# Mutating an antibody Fv against a bacterial polyketide cyclase

The starting design was an antibody Fv whose VH loops lay across the strands of a bacterial polyketide cyclase. All structures, and every verdict on whether a mutation helped, hurt or preserved binding, were computed rather than measured.

Target: MKNASEYLAHLKSLIILDPQVSHWTVVREEAQGDGGLFRYRLALQDGGLLEMVERFRVVAGEVQVGMYAFHWQDANGALVRRWDNAAHHPEISTYPHHVHEGAEDHVLPHEPVSAERILALVARGA

Starting design: VH: QVQLVQSGAEVKKPGASVKVSCKAFGYDLTFFRIHWVRQAPGQGLEWVGWIDIQSGNTNYAQKFQGRVTMTRDTSISTAYMELSRLRSDDTAVYYCARLDDKTDALDIWGQGTMVTVSS VL: DIQMTQSPSSVSASVGDRVTIACRASESIGSELNWYQQRPGKAPQLLIYAAKYLQSGVPSRFSGSGSGTDFTLTINSLQPEDFATYYCQQSKSSPPTFGGGTKLEIK

The predicted pose of the binder on its target:
């Protein structure tokens, strides 16, 4: 990746080509040189919703994701999973990275993730 | 521990300027937006503006446009707010607060800096 | 700008009481509403974001509800540390705007 705009273009191409996405909107998008942020809201074919938020920087051709939240809910609006790295759960072995599964207070360890990885995880239902 | 620590109280005369600092500990400030909110004695909260630490972009409340300047120094994890041409009705506690872009909420607040403007 | 109106402006209650605080937006803000607690002499602290989600470390006696223009904060079984001023704040559009506050006092 050369810069923030190139990363955003790459992500948008992944969303456009993803068969699980029926419709999506850019809620917020900023790019300036190597740094950027986005909030994309994806309507899923099963009636669910995936909201993806990242603040990132491109350093030496590599994307560093500094802050993220990926919120997935089903067709009824119930939480399926939310991956985030908010510094709220110091008890978790992967701190600050964690996942909320099924309920806000059900917090589990999780490896760091990015938008591309999350698209794959949600596609598998995992 | 994640926290924001502000500079100490200031006493100023009308027409002067004040610069308040807000230093971050325990996290990388560059991934966040810092808001400034003030509170006059016995009054509610009033938004002054924000600075995006990553880009340096700013957004100011209309009533402060032309009198406020927000800056940052990423090398020392510090944001600044400077307010010029002070009036007695600028007397307030000035807070810095971190915007969490994930929740759109001000999740960490500094302890506040009292600025008193009196002749 | 979106105007935020809180009611009541003050309320007196006893330890153990249930208290409900209302916040109304001048136009629909969806669920983009936050609640803050400010104890006397302290900085505000985030209680609830996105109308209903408790911030980490906030006791479960606090809850938020509402969408569109009408929102409530409920405190079940008041504790001594809950006597404070509460502010709502919309996050839908710039500038972010706060309600006028609700002061919760011991009876």
């Amino acid at each position: 990746m050369k810069n923030a705009s190139e990363y955003l273009a790459h992500l948008k191409s992944l969303i456009i080509l993803d068969p699980q996405v029926s419709h999506w909107t850019v809620v917020r998008e900023e790019a300036q040189g190597d740094g950027g942020l986005f909030r994309y809201r994806l309507a899923l074919q099963d009636g669910g919703l995936l909201e993806m938020v990242e603040r990132f920087r491109v350093v030496a051709g590599e994307v560093q994701v500094g802050m993220y939240a990926f919120h997935w809910q089903d067709a009824n609006g119930a939480l399926v999973r939310r991956w985030d790295n908010a510094a709220h759960h110091p008890e978790i072995s992967t701190y600050p990275h964690h996942v909320h599964e099924g309920a806000e207070d059900h917090v589990l360890p999780h490896e760091p993730v990015s938008a591309e990885r999350i698209l794959a995880l949600v596609a598998r239902g995992a | 521990q994640v926290q924001l620590v502000q500079s100490g109280a200031e006493v100023k005369k009308p027409g002067a300027s004040v610069k308040v600092s807000c230093k971050a500990f325990g996290y990388d400030l560059t991934f966040f937006r810092i808001h400034w909110v003030r509170q006059a004695p016995g009054q509610g909260l009033e938004w002054v503006g924000w600075i995006d630490i990553q880009s340096g972009n700013t957004n100011y409340a209309q009533k402060f446009q032309g009198r406020v300047t927000m800056t940052r120094d990423t090398s020392i994890s510090t944001a600044y707010m400077e307010l010029s041409r002070l009036r007695s009705d600028d007397t307030a506690v000035y807070y810095c607060a971190r915007l969490d872009d994930k929740t759109d909420a001000l999740d960490i607040w500094g302890q506040g800096t009292m600025v008193t403007v009196s002749s | 700008d979106i105007q935020m109106t809180q009611s009541p402006s003050s309320v007196s209650a006893s330890v153990g009481d249930r208290v409900t605080i209302a916040c109304r937006a001048s136009e629909s803000i969806g669920s983009e509403l936050n609640w803050y607690q400010q104890r006397p002499g302290k900085a505000p602290q985030l209680l609830i974001y996105a109308a209903k989600y408790l911030q980490s470390g906030v006791p479960s006696r606090f809850s938020g509800s509402g969408s569109g223009t009408d929102f409530t904060l409920t405190i079940n079984s008041l504790q001594p540390e809950d006597f404070a001023t509460y502010y709502c704040q919309q996050s839908k559009s710039s500038p972010p705007t706060f309600g006028g506050g609700t002061k919760l006092e011991i009876k």

Numbering is sequential along each chain. Binder residues are labelled VH or VL, and the rest belong to the target.

The site was rich in arginine. VH Asp101 formed salt bridges with target Arg28 and Arg55, VH Asp52 with Arg55, and VH Asp104 with Arg39, while VH Arg33 paired with Glu30. VH Phe31 rested against Arg55, Phe56 and Gly66.

## Step 1

Together, VH T30E, F32D, R33W and Q54I made binding less likely by the model. Originally, VH Thr30 hydrogen-bonded to Arg57, VH Phe32 covered Met67, VH Arg33 paired with Glu30, and VH Gln54 bonded to the Phe56 backbone. The variant could not be placed reliably, leaving the fate of those contacts unclear.

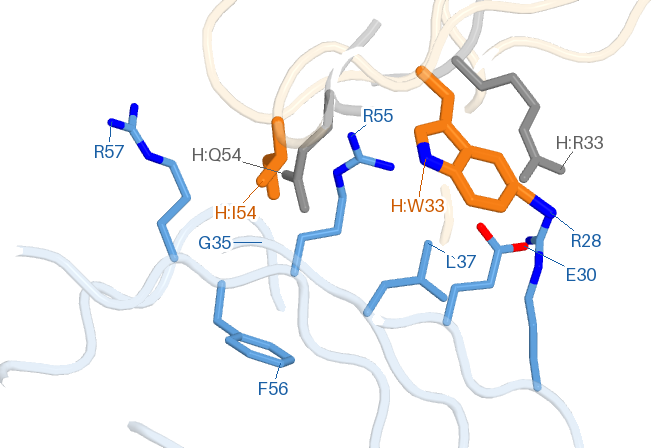
VH Q54I and R33W near target Glu30, Gly35 and Phe56, with old side chains gray, new ones orange and target residues blue. The close-ups each come from a single predicted structure, whose polar contacts are dashed; the text follows the consensus of the predictions, so the two can differ.

## Step 2

With VH K102Y, the model rated the Fv far more likely to bind, and this became the baseline. The lysine had leaned on Ala69. Tyrosine kept that contact, extended to His71 and Arg82, and hydrogen-bonded to His71, while a backbone hydrogen bond to Arg39 appeared. Its ring probably covered this surface better, and shedding a positive charge among arginines may also have helped.

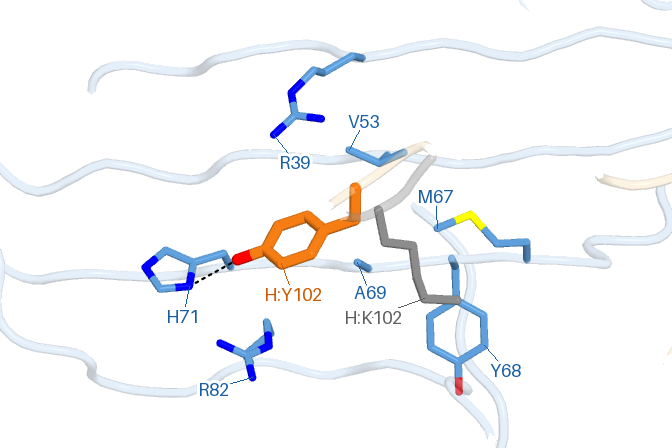
VH K102Y beside target Arg39, Ala69, His71 and Arg82.

## Step 3

VH F31Y, I53P and Q54F with VL Y53T lowered the predicted chance of binding. The Fv shifted: VH Phe54 spread over Phe56, Arg57 and Gly66, where VH Phe31 had been, and VH Tyr31 moved to Asn85. VH Asp28 and VH Thr30 lost Arg57, and VH Phe32 left Met67. VH Pro53 only grazed Arg55, and VL position 53 had no lasting contact either way. The new arrangement apparently did not repay its losses.

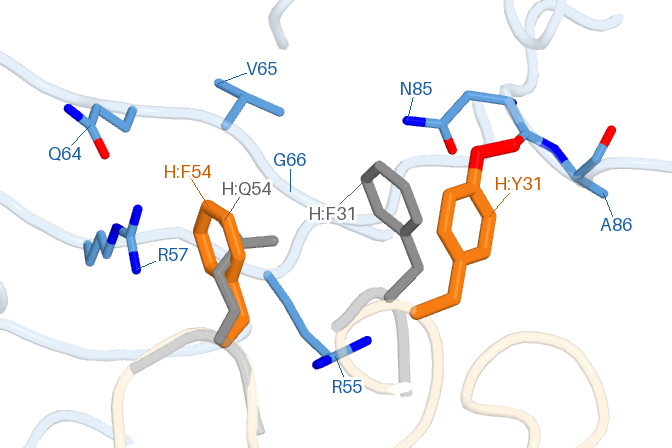
VH F31Y and Q54F near target Arg57, Gly66 and Asn85, with the old binder overlaid on the new pose.

## Step 4

VH Q54D left the design less likely to bind, by the model. Glutamine had rested on Gly35, whereas aspartate formed a salt bridge with Arg57. However, VH Asp28 lost its own bridge to Arg57, and VH Asp104 lost Arg39. The added acid seemed to compete for an arginine that already had a partner.

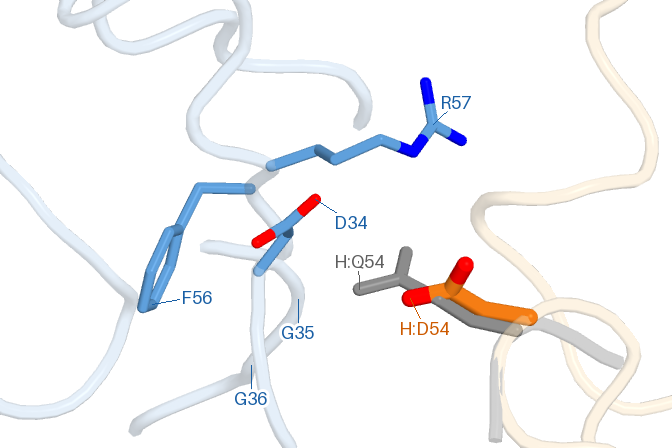
VH Q54D near target Gly35 and Arg57.

## Step 5

After VH D100H, predicted binding was about as likely as before, so the baseline stayed. Histidine settled against Met67, which aspartate had only brushed, but that contact brought no evident gain.

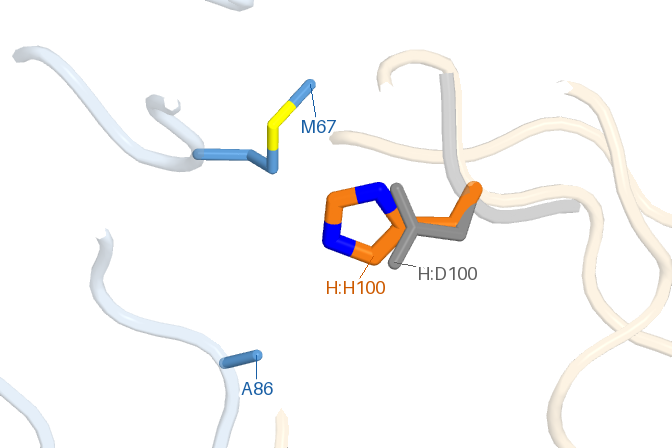
VH D100H beside target Met67 and Ala86.

## Step 6

Combining VH F31Y, D100Y, D101S and D104Y made binding far less likely in the model. VH Tyr100 reached Met67, Ala86 and His88, but VH Tyr31 lost the Phe56 contact and the backbone bond to Arg55. VH Ser101 and VH Tyr104 offered hydrogen bonds where the aspartates had formed salt bridges with Arg28, Arg39 and Arg55. Lost charge pairing was a plausible cause, though no mutation was isolated.

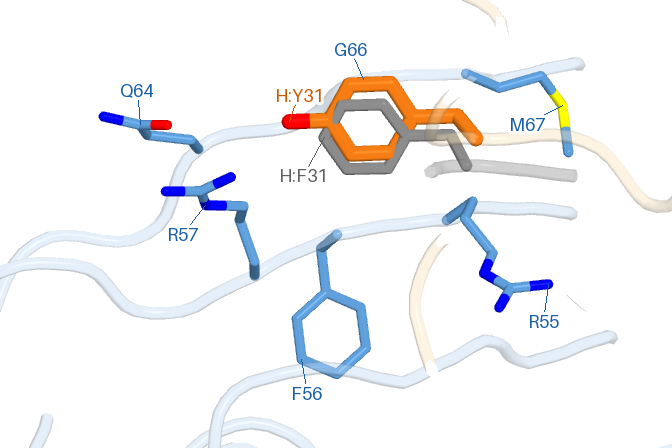
VH F31Y among target Arg55, Phe56, Arg57 and Gly66.

## Step 7

The variant carrying VH I34M, Q54D, D100Y and D101E was computed to be less likely to bind. VH Tyr100 covered Met67 and Ala86, and VH Glu101 kept the salt bridges while reaching Leu37 and Met67. VH position 34 stayed off the interface. As in step 4, VH Asp54 took Arg57 while VH Asp28 lost it, so that mutation may have outweighed the added packing.

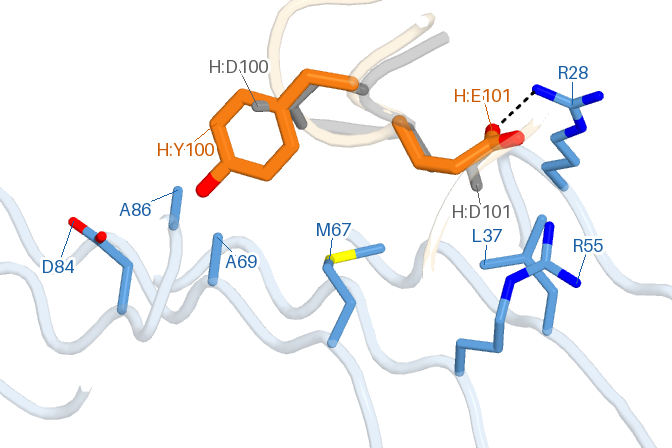
VH D101E and D100Y near target Arg28, Leu37, Met67 and Ala86.

## Step 8

On its own, VH Q54I reduced the modelled likelihood of binding. Isoleucine lay against Gly35 just as glutamine had, so the contacts did not explain the drop.

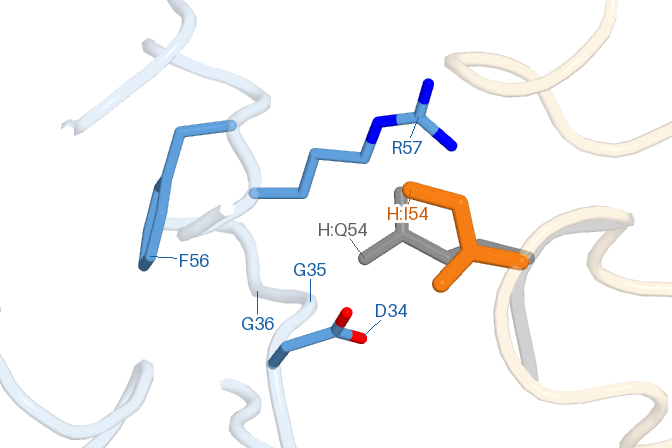
VH Q54I beside target Gly35 and Phe56.

## Step 9

VH D100S gave a design the model considered less likely to bind. The faint Met67 contact vanished, VH Tyr102 stopped packing against His71, and VH Asp104 lost Arg39. This position may have influenced how the rest of its loop sat.

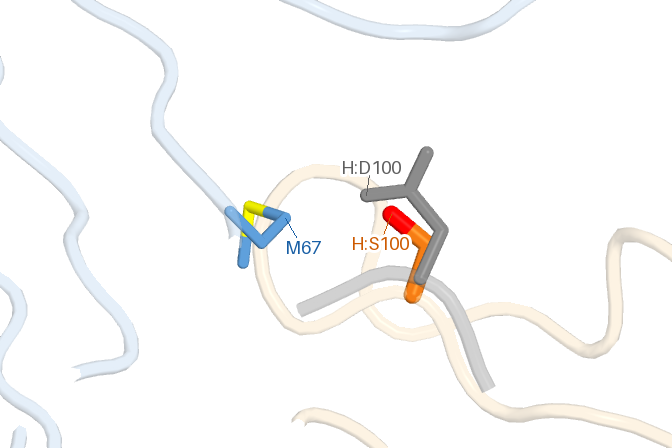
VH D100S near target Met67.

## Step 10

With VH D52F, S55G, N57P and D101S, predicted binding became far less likely. No dependable pose emerged. The mutations removed acids that had paired with Arg28 and Arg55, along with the side chains facing Gln32. Glycine and proline could also have reshaped CDR-H2.

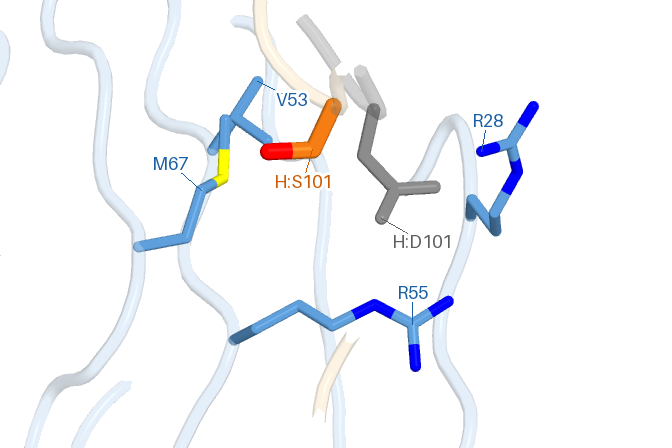
VH D101S near target Arg28 and Arg55, with the variant overlaid on the earlier pose.

## Step 11

VH R33Y, D101F, Y102G and D104K sharply cut the computed chance of binding. The variant's placement was uncertain, but it lacked the charges that had paired with Glu30, Arg28, Arg39 and Arg55, as well as the ring against His71. VH Lys104 may also have been repelled by the arginines.

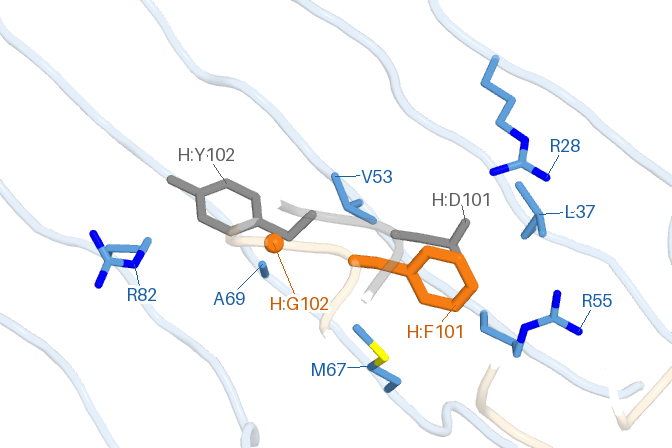
VH D101F and Y102G near target Arg28, Arg55, Ala69 and Arg82.

## Step 12

VH F31W, D100Y, D101E and T103Q made the Fv more likely to bind by the model, and all were carried into the baseline. VH Trp31 kept the phenylalanine's contacts and added Gln64. VH Tyr100 lay across Met67 and Ala86. The longer VH Glu101 held Arg28 and packed against Leu37, Val53 and Met67, though it gave up the Arg55 bridge. VH Gln54 gained a hydrogen bond to Arg55, and VH position 103 still had no stable contact.

Broader packing apparently outweighed lost polar links to Arg57 and Arg39. VH D100Y and D101E had also appeared in the unsuccessful step 7, so the gain could be credited only to the combination.

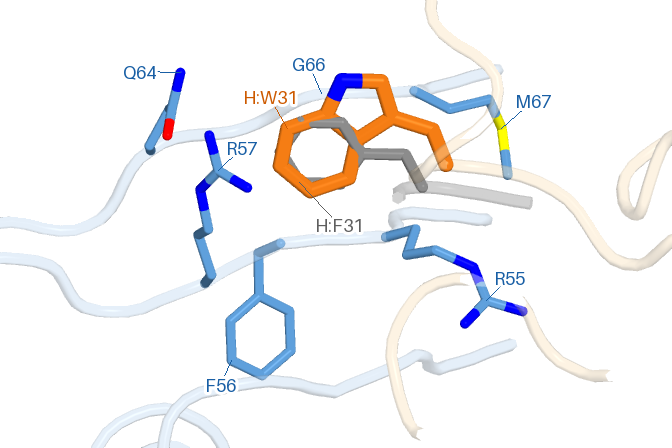
VH F31W among target Arg55, Phe56, Arg57 and Gln64.

## Step 13

VH W31Y, Q54F, L99Y and E101D left the predicted likelihood of binding essentially unchanged and were not kept. VH Tyr31 traded Gln64 for a hydrogen bond to Arg57. VH Phe54 lost the glutamine's hydrogen bonds but touched Arg57, and VH Tyr99 skimmed Arg28. VH Asp101 regained Arg55 while leaving Leu37 and Val53. These exchanges seemed to cancel.

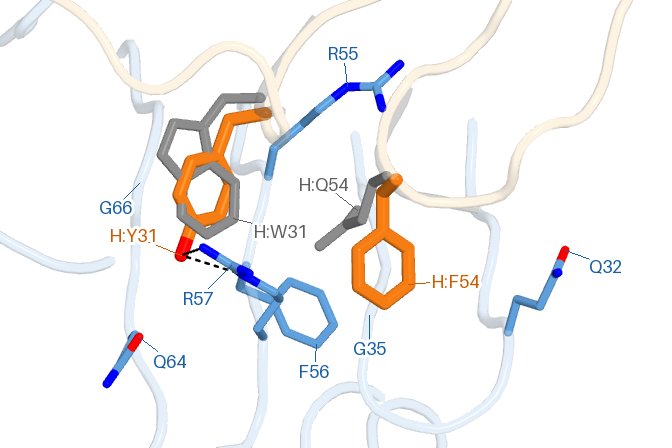
VH W31Y and Q54F near target Gly35, Arg55, Arg57 and Gln64.

## Step 14

Given VH N57Y, E101D, D104E and D107Y, the model found binding far less likely. It produced no trustworthy pose to show why. The swaps between acids preserved charge, so one possibility was that bulky tyrosines fitted poorly where VH Asn57 had bonded to Gln32 or VH Asp107 had grazed His88.

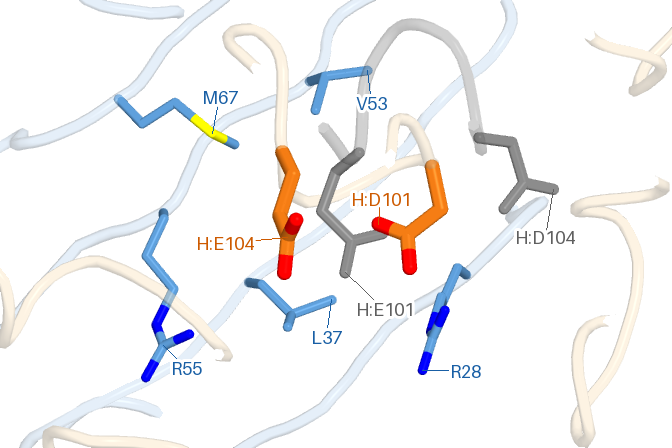
VH E101D and D104E near target Arg28, Leu37 and Arg55.

## Step 15

VH S55N made binding neither clearly more nor less likely by the model, and the baseline stood. Asparagine met Gln32 more fully than serine had, without apparent benefit.

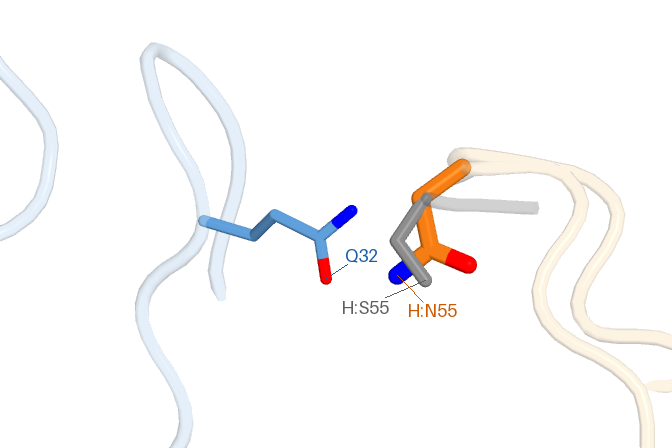
VH S55N beside target Gln32.

## What the predictions favored

The best design came from step 12 and carried VH F31W, D100Y, D101E, K102Y and T103Q. It had a confidently modelled interface and was predicted to be far more likely to bind than the start.

Final design: VH: QVQLVQSGAEVKKPGASVKVSCKAFGYDLTWFRIHWVRQAPGQGLEWVGWIDIQSGNTNYAQKFQGRVTMTRDTSISTAYMELSRLRSDDTAVYYCARLYEYQDALDIWGQGTMVTVSS VL: DIQMTQSPSSVSASVGDRVTIACRASESIGSELNWYQQRPGKAPQLLIYAAKYLQSGVPSRFSGSGSGTDFTLTINSLQPEDFATYYCQQSKSSPPTFGGGTKLEIK

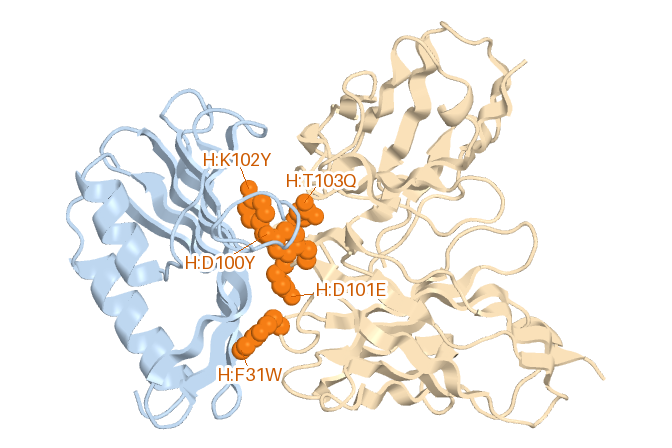
The final complex, with the target pale blue, the binder pale orange and side chains differing from the start as orange spheres.

The predictions favored aromatic packing combined with acids facing the target's arginines. The clearest preference was tyrosine at VH 102, against Ala69, His71 and Arg82. Grouped mutations supported an aromatic at VH 31 over Arg55 to Arg57, tyrosine at VH 100 over Met67, and either acid at VH 101 toward Arg28. The best design also kept VH Arg33 for Glu30, VH Asp52 for Arg55, VH Gln54 beside Gly35 and VH Asn57 for Gln32.

The predictions disfavored aspartate or isoleucine at VH 54 and serine at VH 100. Every combination that removed the negative charge at VH 101 was predicted to be far less likely to bind.